# Design review: a minibinder against CsoR

The target was the bacterial copper-sensing transcriptional repressor CsoR.

Target sequence: MAEHHRRVANRLKTARGHLDGIIRMVEREAYCPDVMKQLSAVQGTLERTSREVLRHHLETCVAKAMREGRTEEIVDELMETLKYDKVVFRPPPTTDDAADGDE

Starting binder sequence: DEILPYKYIGKEDPFRAFIRMIVSTLKKAMKNGLSLKKTASFIVDNLGFKDGVVEIKEDYEDEETRKIFKIAKKAAEKNGFKFVEIIKVN

A model of the two together, with the target as the first chain:
Amino acid sequence: MAEHHRRVANRLKTARGHLDGIIRMVEREAYCPDVMKQLSAVQGTLERTSREVLRHHLETCVAKAMREGRTEEIVDELMETLKYDKVVFRPPPTTDDAADGDE
Amino acid sequence: DEILPYKYIGKEDPFRAFIRMIVSTLKKAMKNGLSLKKTASFIVDNLGFKDGVVEIKEDYEDEETRKIFKIAKKAAEKNGFKFVEIIKVN
């Protein structure tokens, strides 16, 4: 398994364990704002994971296709890949407003 | 660090134009021998897209990233995006 794939899988396993914790919080009738805070943290982990997957794809498959002169093909591929998940391209916060979702 | 907004002014799908901008940035950076890793990271971390507006986060962290930032601005202009004056907010 390539190093990139191991990193992505590990981040997903972390998110899975976090979700398991949130399920237990809900089952114990935890205070709803505390649950919402934890959900927001998991969403942040998934967003960072999606960015890593896209970054790797640009470095490898997209760059290779472009070296081979398949520019229009890769535009079509990226349209299909990203039409369901545009969250990767949310405007980043300023340095002063950077949010840390880890608690 | 500034975020520079560029609004799509063409007649096609703004999102497709944004995808072309991404590809143009990567292509030009490769032609200039710039790091693929840094260019991919810049694309993912410094570009935003919403409602036909591309936002490019200013980034002068190092000389190579500065070159990638300039390439991204030119790619936006070449793909139908025009710089919008930033309305100052207190």

All structures and outcomes were computed rather than measured, with each effect resting on how a structure prediction rated the interface.

## Step 1: Val23Tyr, Lys27Thr, Ala40Tyr, Leu47Tyr

In the binder's first helix, Val23 rested against target Ile74 and Val75, and Lys27 against Met66. Ala40, in its second helix, met target Arg55 and Leu58, while strand residue Leu47 grazed Phe89.

The variant scored far below its parent, the starting design, and was dropped. It could not be placed reliably on CsoR. Tyrosine may have been too bulky at 23 or 40, though neither substitution was isolated.

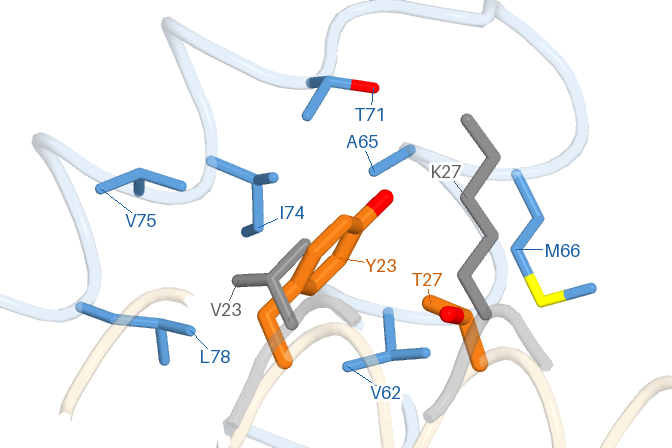
Val23Tyr and Lys27Thr near target Met66, Ile74 and Val75, with old side chains gray, new ones orange and target residues blue. Only one of the repeated predictions is pictured each time, with dashes for its possible hydrogen bonds; the description keeps to bonds found in a majority of the models.

## Step 2: Phe15Glu, Lys37Arg, Lys50Glu, Glu55Ser

On the binder's helices, Phe15 touched target Met79, Leu82 and Lys86, and Lys37 touched Glu59. On its strands, Lys50 had no steady partner and Glu55 met target Pro91.

Predicted affinity was about the same, and the parent stayed. Glu15 lost target Met79 but formed a salt bridge with Lys86, Arg37 formed one with target Glu59, and Glu50 took over the Pro91 contact from position 55. New charge pairs may have offset lost packing.

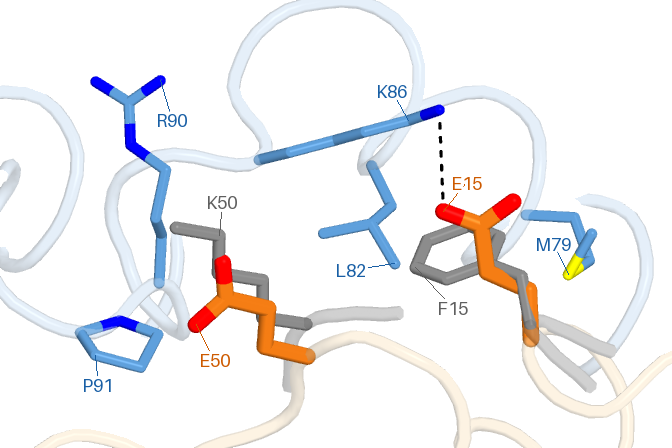
Phe15Glu and Lys50Glu with target Met79, Leu82, Lys86 and Pro91.

## Step 3: Arg20Glu, Lys50Leu

Binder Arg20, in the first helix, formed a salt bridge with target Glu72 and leaned on Val75. Binder Lys50 had no lasting contact.

The variant scored level with the parent and was not adopted. Glu20 kept target Val75 but lost the bridge, and Leu50 reached target Pro91. Either the bridge mattered little or the added packing compensated.

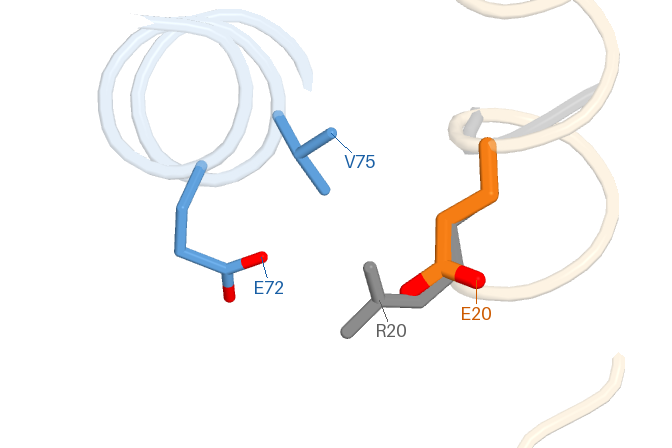
Arg20Glu beside target Glu72 and Val75.

## Step 4: Arg16Lys, Ala40Leu

Arg16, in the binder's first helix, paired with target Asp76 and lay against Met79. Ala40 faced target Arg55 and Leu58.

The calculation strongly disfavored this pair, which was discarded. No dependable binding arrangement emerged. Since lysine preserved the charge, crowding by Leu40 seemed the likelier cause.

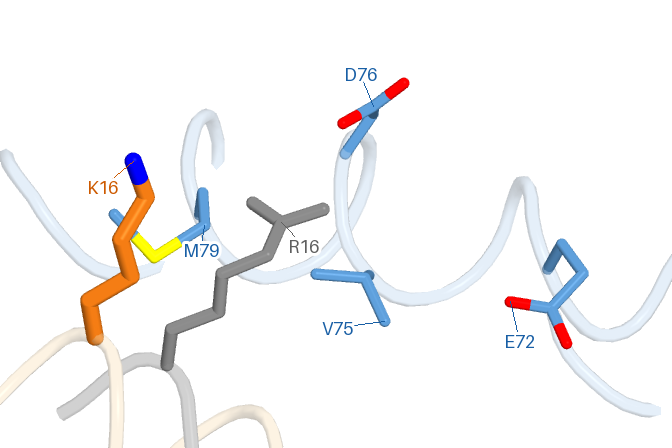
Arg16Lys near target Glu72, Asp76 and Met79.

## Step 5: Asp13Phe, Phe49Ile

Binder loop residue Asp13 only brushed target Met79. Phe49, in the second strand, shared a backbone hydrogen bond with target Phe89.

The modelled interaction got weaker, so the parent remained. Ile49 preserved the hydrogen bond and Phe13 found no steady partner, but binder Ile43 lost target Phe89 and binder Phe15 lost Lys86. The ring at 49 may have helped organize the packing around Phe89.

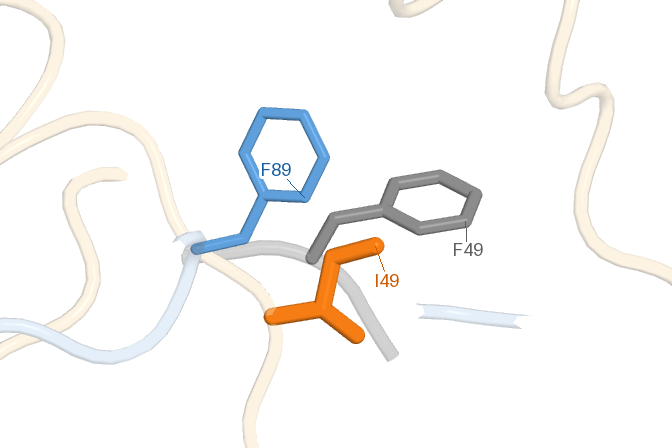
Phe49Ile next to target Phe89.

## Step 6: Ala40Gln, Lys50Gln

The methyl group of binder Ala40 sat against target Arg55 and Leu58, while Lys50 lacked a regular partner.

This variant was expected to be a much weaker binder and was set aside. Gln40 hydrogen-bonded to the backbone of target Arg55, and Gln50 stayed unengaged. Binder Leu26 lost target Met66, and binder Met30 lost Ala63 and Arg67. The longer side chain at 40 probably shifted the binder, costing more than a hydrogen bond could repay.

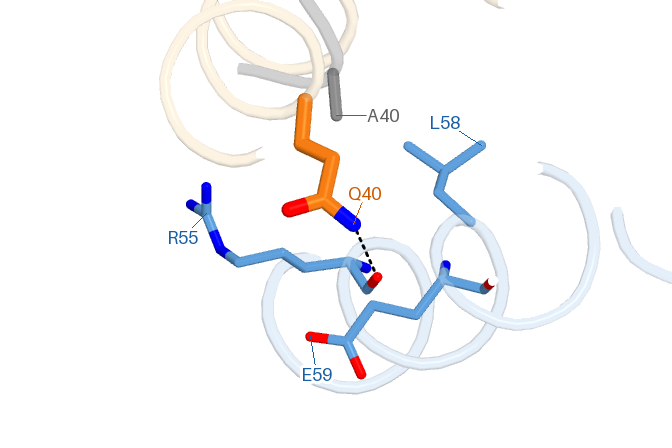
Ala40Gln among target Arg55, Leu58 and Glu59.

## Step 7: Phe18Leu, Ile19Asn

Both positions lay in the binder's first helix, with Phe18 against target Phe89 and Ile19 against target Val75, Leu78 and Met79.

Predicted affinity was far lower, and neither substitution was kept. The binder shifted: Leu18 still reached target Phe89, but Asn19 merely skimmed target Leu82 and Lys83. A polar amide was likely a poor match for the hydrophobic patch that isoleucine had covered.

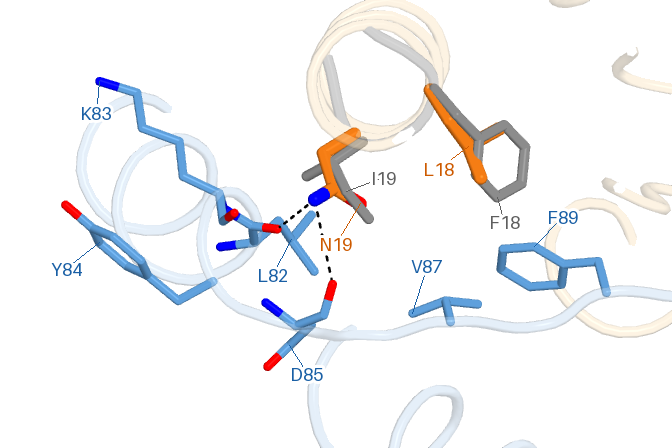
Ile19Asn and Phe18Leu near target Leu82, Lys83 and Phe89, with the old binder laid onto the new pose.

## Step 8: Asp1His, Lys27Asn

The binder's terminal Asp1 made glancing contact with target Thr95, and Lys27 lay along target Met66.

The modelled interaction was essentially unchanged, leaving the parent in place. His1 had no stable contact and Asn27 only grazed Met66, suggesting that neither original contact contributed much.

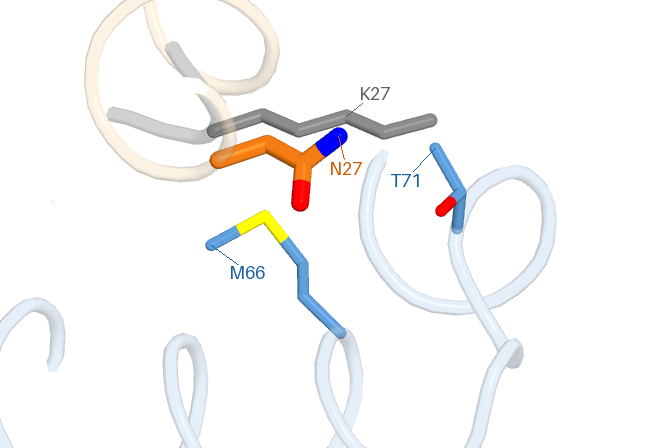
Lys27Asn near target Met66 and Thr71.

## Step 9: Phe15Val, Ile43Pro, Lys50Leu, Glu55Asp

Binder Phe15 covered target Met79, Leu82 and Lys86, and second-helix Ile43 spanned target Leu58 and Phe89. Binder Lys50 was unengaged, and Glu55 touched target Pro91.

The combination scored below the parent and was dropped. Of those target contacts, Val15 kept only Met79, Pro43 kept only Leu58, and Asp55 hardly reached Pro91. Leu50 found no partner. Smaller side chains and proline's tendency to disturb helices could both have contributed.

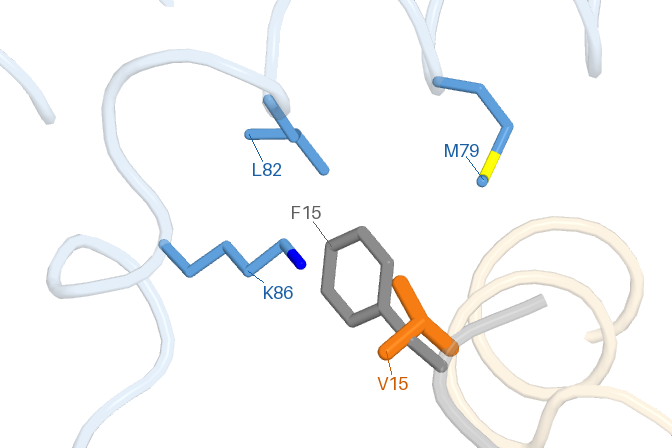
Phe15Val with target Met79, Leu82 and Lys86.

## Step 10: Val23Leu, Lys37Arg

Binder Val23 contacted target Ile74 and Val75, while Lys37 lay against target Glu59.

Predicted affinity was higher, and this variant became the parent. Leu23 kept both partners and added target Met66. Arg37 stayed on target Glu59 but approached the like charges of target Arg7 and Arg55. Leucine's longer reach into a hydrophobic patch was a plausible explanation, although the substitutions were not tested separately.

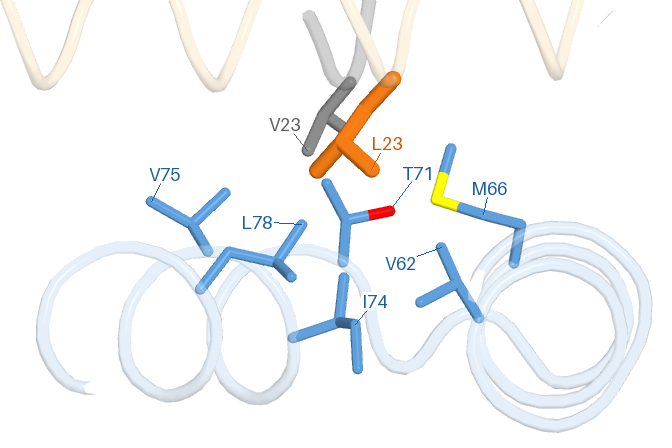
Val23Leu among target Met66, Ile74 and Val75.

## Step 11: Ser41Phe, Lys50Arg

In the new parent, second-helix Ser41 lightly touched target Arg55, and Lys50 now rested on target Pro91.

The calculation had no clear preference, so the parent was retained. Phe41 settled against Arg55 and Arg50 kept Pro91. Elsewhere, binder Asp45 gained a salt bridge to target Arg55, while binder Leu26 and Ala40 lost target Leu58. Gains and losses may have cancelled.

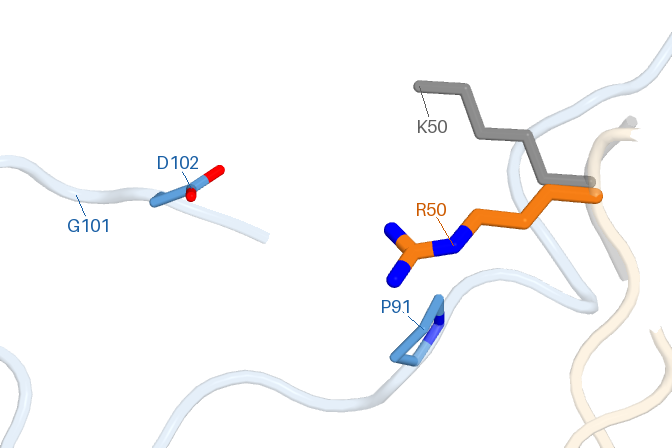
Lys50Arg with target Pro91, Gly101 and Asp102.

## Step 12: Met30Gly, Ala40Asp

Met30, in the binder's first helix, touched target Ala63 and Met66. Ala40 still faced target Arg55 and Leu58.

The modelled interaction got much weaker, and the pair was rejected. The complex could not be predicted with confidence. Aspartate may have buried a charge beside Leu58, while glycine removed a packing side chain and could have loosened the helix.

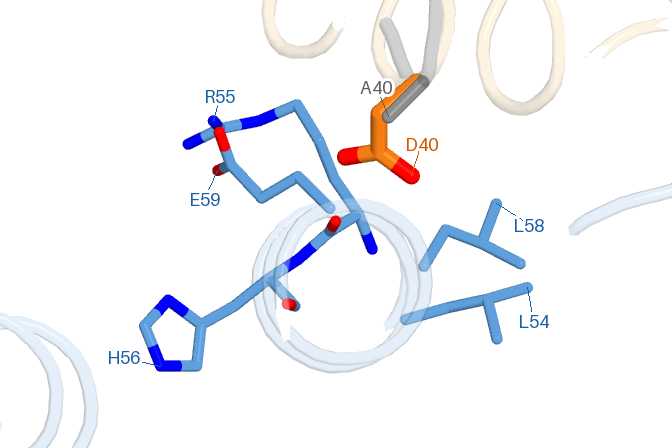
Ala40Asp near target Arg55, Leu58 and Glu59, with the variant laid onto the parent's pose.

## Step 13: Arg16Asp, Arg37Glu, Ala40Asp, Ile43Phe

Binder Arg16 formed salt bridges with target Glu72 and Asp76. On the second helix, Arg37 met target Glu59, Ala40 met Arg55 and Leu58, and Ile43 met Leu58 and Phe89.

The variant scored far below the parent and went no further. Its position on CsoR was too uncertain to assign contacts. Acids at 16 and 37 would have faced acidic target residues, making repulsion plausible, alongside crowding at 40 or 43.

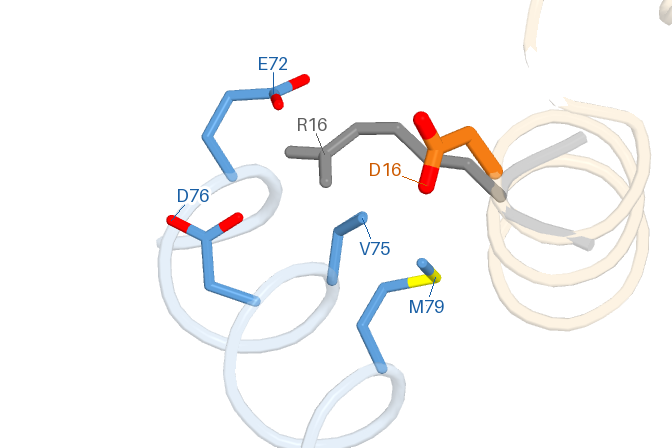
Arg16Asp near target Glu72 and Asp76, with the variant superimposed on the parent's pose.

## Step 14: Phe15Tyr, Leu23Ile, Leu36Val, Ser41Ala

Binder Phe15 touched target Met79 and Leu82, and Leu23 touched Met66, Ile74 and Val75. On the binder's second helix, Leu36 met target Ala63 and Ser41 brushed Arg55.

The result was expected to be a weaker binder and was not carried forward. Tyr15 added a hydrogen bond to the backbone of target Leu82, Ile23 traded target Val75 for Leu78, and Val36 traded target Ala63 for Glu59. Ala41 remained marginal. The beta-branched residues at 23 and 36 may have fitted their helices less well than leucine.

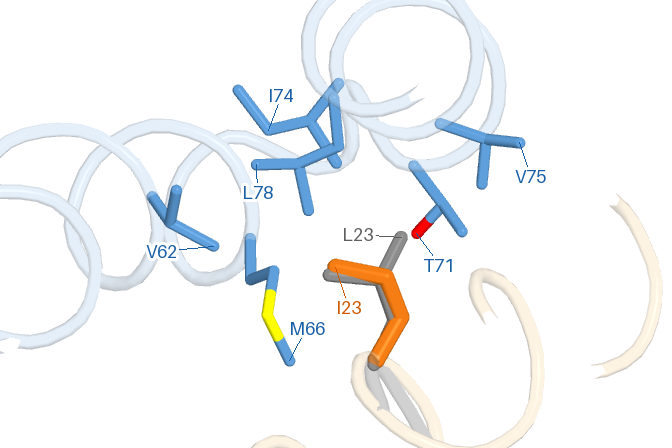
Leu23Ile among target Met66, Ile74, Val75 and Leu78.

## Step 15: Phe18Met, Ile19Leu

Binder Phe18 lay against target Phe89, and Ile19 covered target Val75, Leu78 and Met79.

Predicted affinity was lower, and the parent stayed. Met18 retained Phe89, but Leu19 lost Val75, and binder Ile43 parted from Phe89. Both replacements were hydrophobic, so shape probably mattered here as well as polarity.

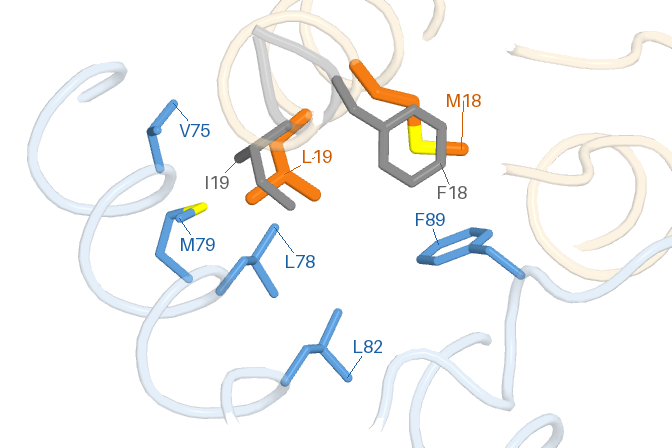
Ile19Leu and Phe18Met with target Val75, Leu78, Met79 and Phe89.

## Step 16: Ile43Arg, Val44Met

Binder Ile43 touched target Leu58 and Phe89. Its neighbor Val44 nestled among target Arg51, Leu54, Arg55 and Val88, with a backbone hydrogen bond to Arg51.

The pair was heavily disfavored by the calculation and abandoned. No trustworthy pose was found. A long charged residue and a larger hydrophobic one probably could not both fit this closely packed site.

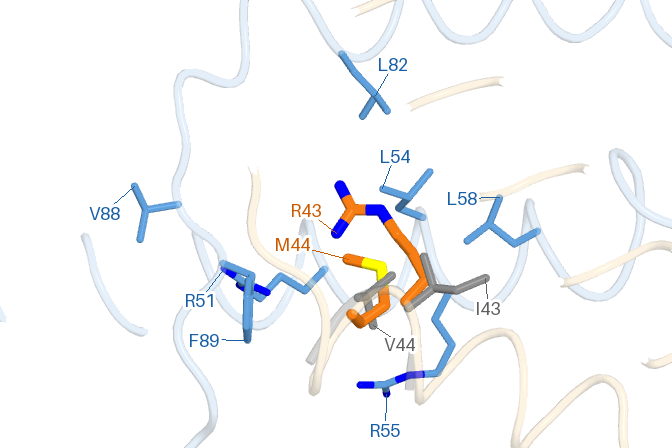
Val44Met and Ile43Arg near target Arg51, Leu54, Leu58 and Phe89.

## Step 17: Ile9Val, Glu55Tyr

Binder loop residue Ile9 had no consistent target contact. Glu55, in the third strand, only skimmed target Pro91 and Pro92.

The modelled interaction got stronger, and both substitutions entered the parent. Tyr55 packed against both prolines, while Val9 remained unengaged. Aromatic rings stack well on proline, which made Tyr55 the likelier contributor, though an indirect effect of Val9 was not excluded.

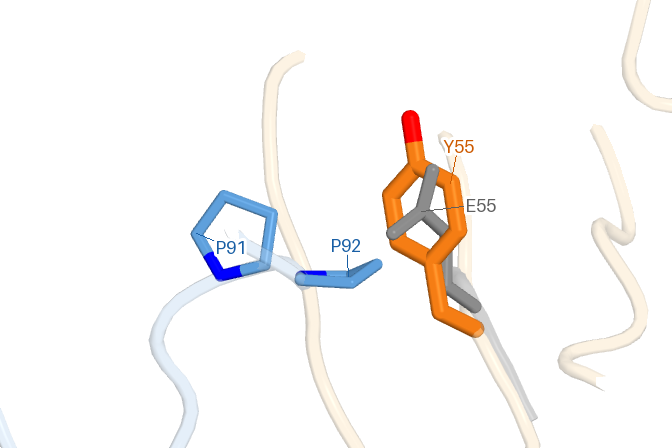
Glu55Tyr beside target Pro91 and Pro92.

## Step 18: Asp1Gln, Phe15Leu, Asp45Asn, Glu85Gly

Binder Phe15 contacted target Met79 and Leu82, and second-helix Asp45 grazed target Arg51. Binder loop residues Asp1 and Glu85 had no steady partners.

The variant scored above the parent and replaced it. Leu15 kept both contacts and added target Lys83, and binder Ile19 gained Leu82, though some packing was lost elsewhere. Asn45 still grazed Arg51, and Gln1 and Gly85 stayed unengaged. Repacking around Leu15 or the removal of three negative charges may have helped, but the contacts did not settle which.

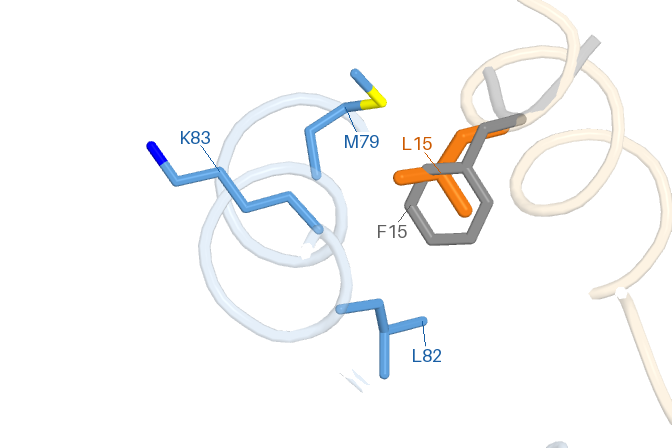
Phe15Leu with target Met79, Leu82 and Lys83.

## The final design

The best design came from step 18 and was expected to be a much stronger binder than the start. It carried Asp1Gln, Ile9Val, Phe15Leu, Val23Leu, Lys37Arg, Asp45Asn, Glu55Tyr and Glu85Gly.

Final sequence: QEILPYKYVGKEDPLRAFIRMILSTLKKAMKNGLSLRKTASFIVNNLGFKDGVVYIKEDYEDEETRKIFKIAKKAAEKNGFKFVGIIKVN

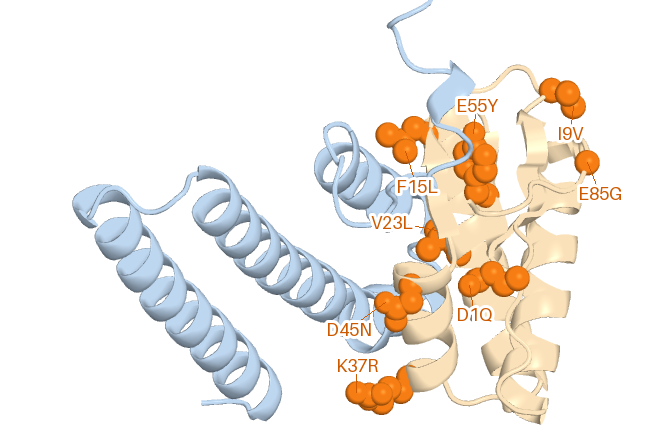
The final complex, with the target pale blue, the binder pale orange and side chains that differ from the start as orange spheres.

## What CsoR wants from a binder

The predictions favored a hydrophobic face on the binder's first helix, with Leu15, Ile19 and Leu23 covering target Met66, Ile74, Val75, Leu78, Met79 and Leu82. Beside it, binder Arg16 paired with target Asp76. On the second helix they favored a small Ala40 and aliphatic Ile43 and Val44 against the target helix from Arg51 to Glu59.

Along the target's tail, the preferred design surrounded Phe89 with binder Phe18, Ile22, Ile43 and Leu47, bonded to its backbone through Phe49, and laid aromatic Tyr55 on target Pro91 and Pro92. Binder positions 20, 27 and 50 appeared more tolerant.

Because substitutions always came in groups, these preferences remain inferences. The calculation disfavored variants with anything larger than alanine at 40, asparagine or leucine at 19, a reversed charge at 16, or proline, arginine or phenylalanine at 43. Added hydrogen bonds did not rescue variants whose packing had been disturbed.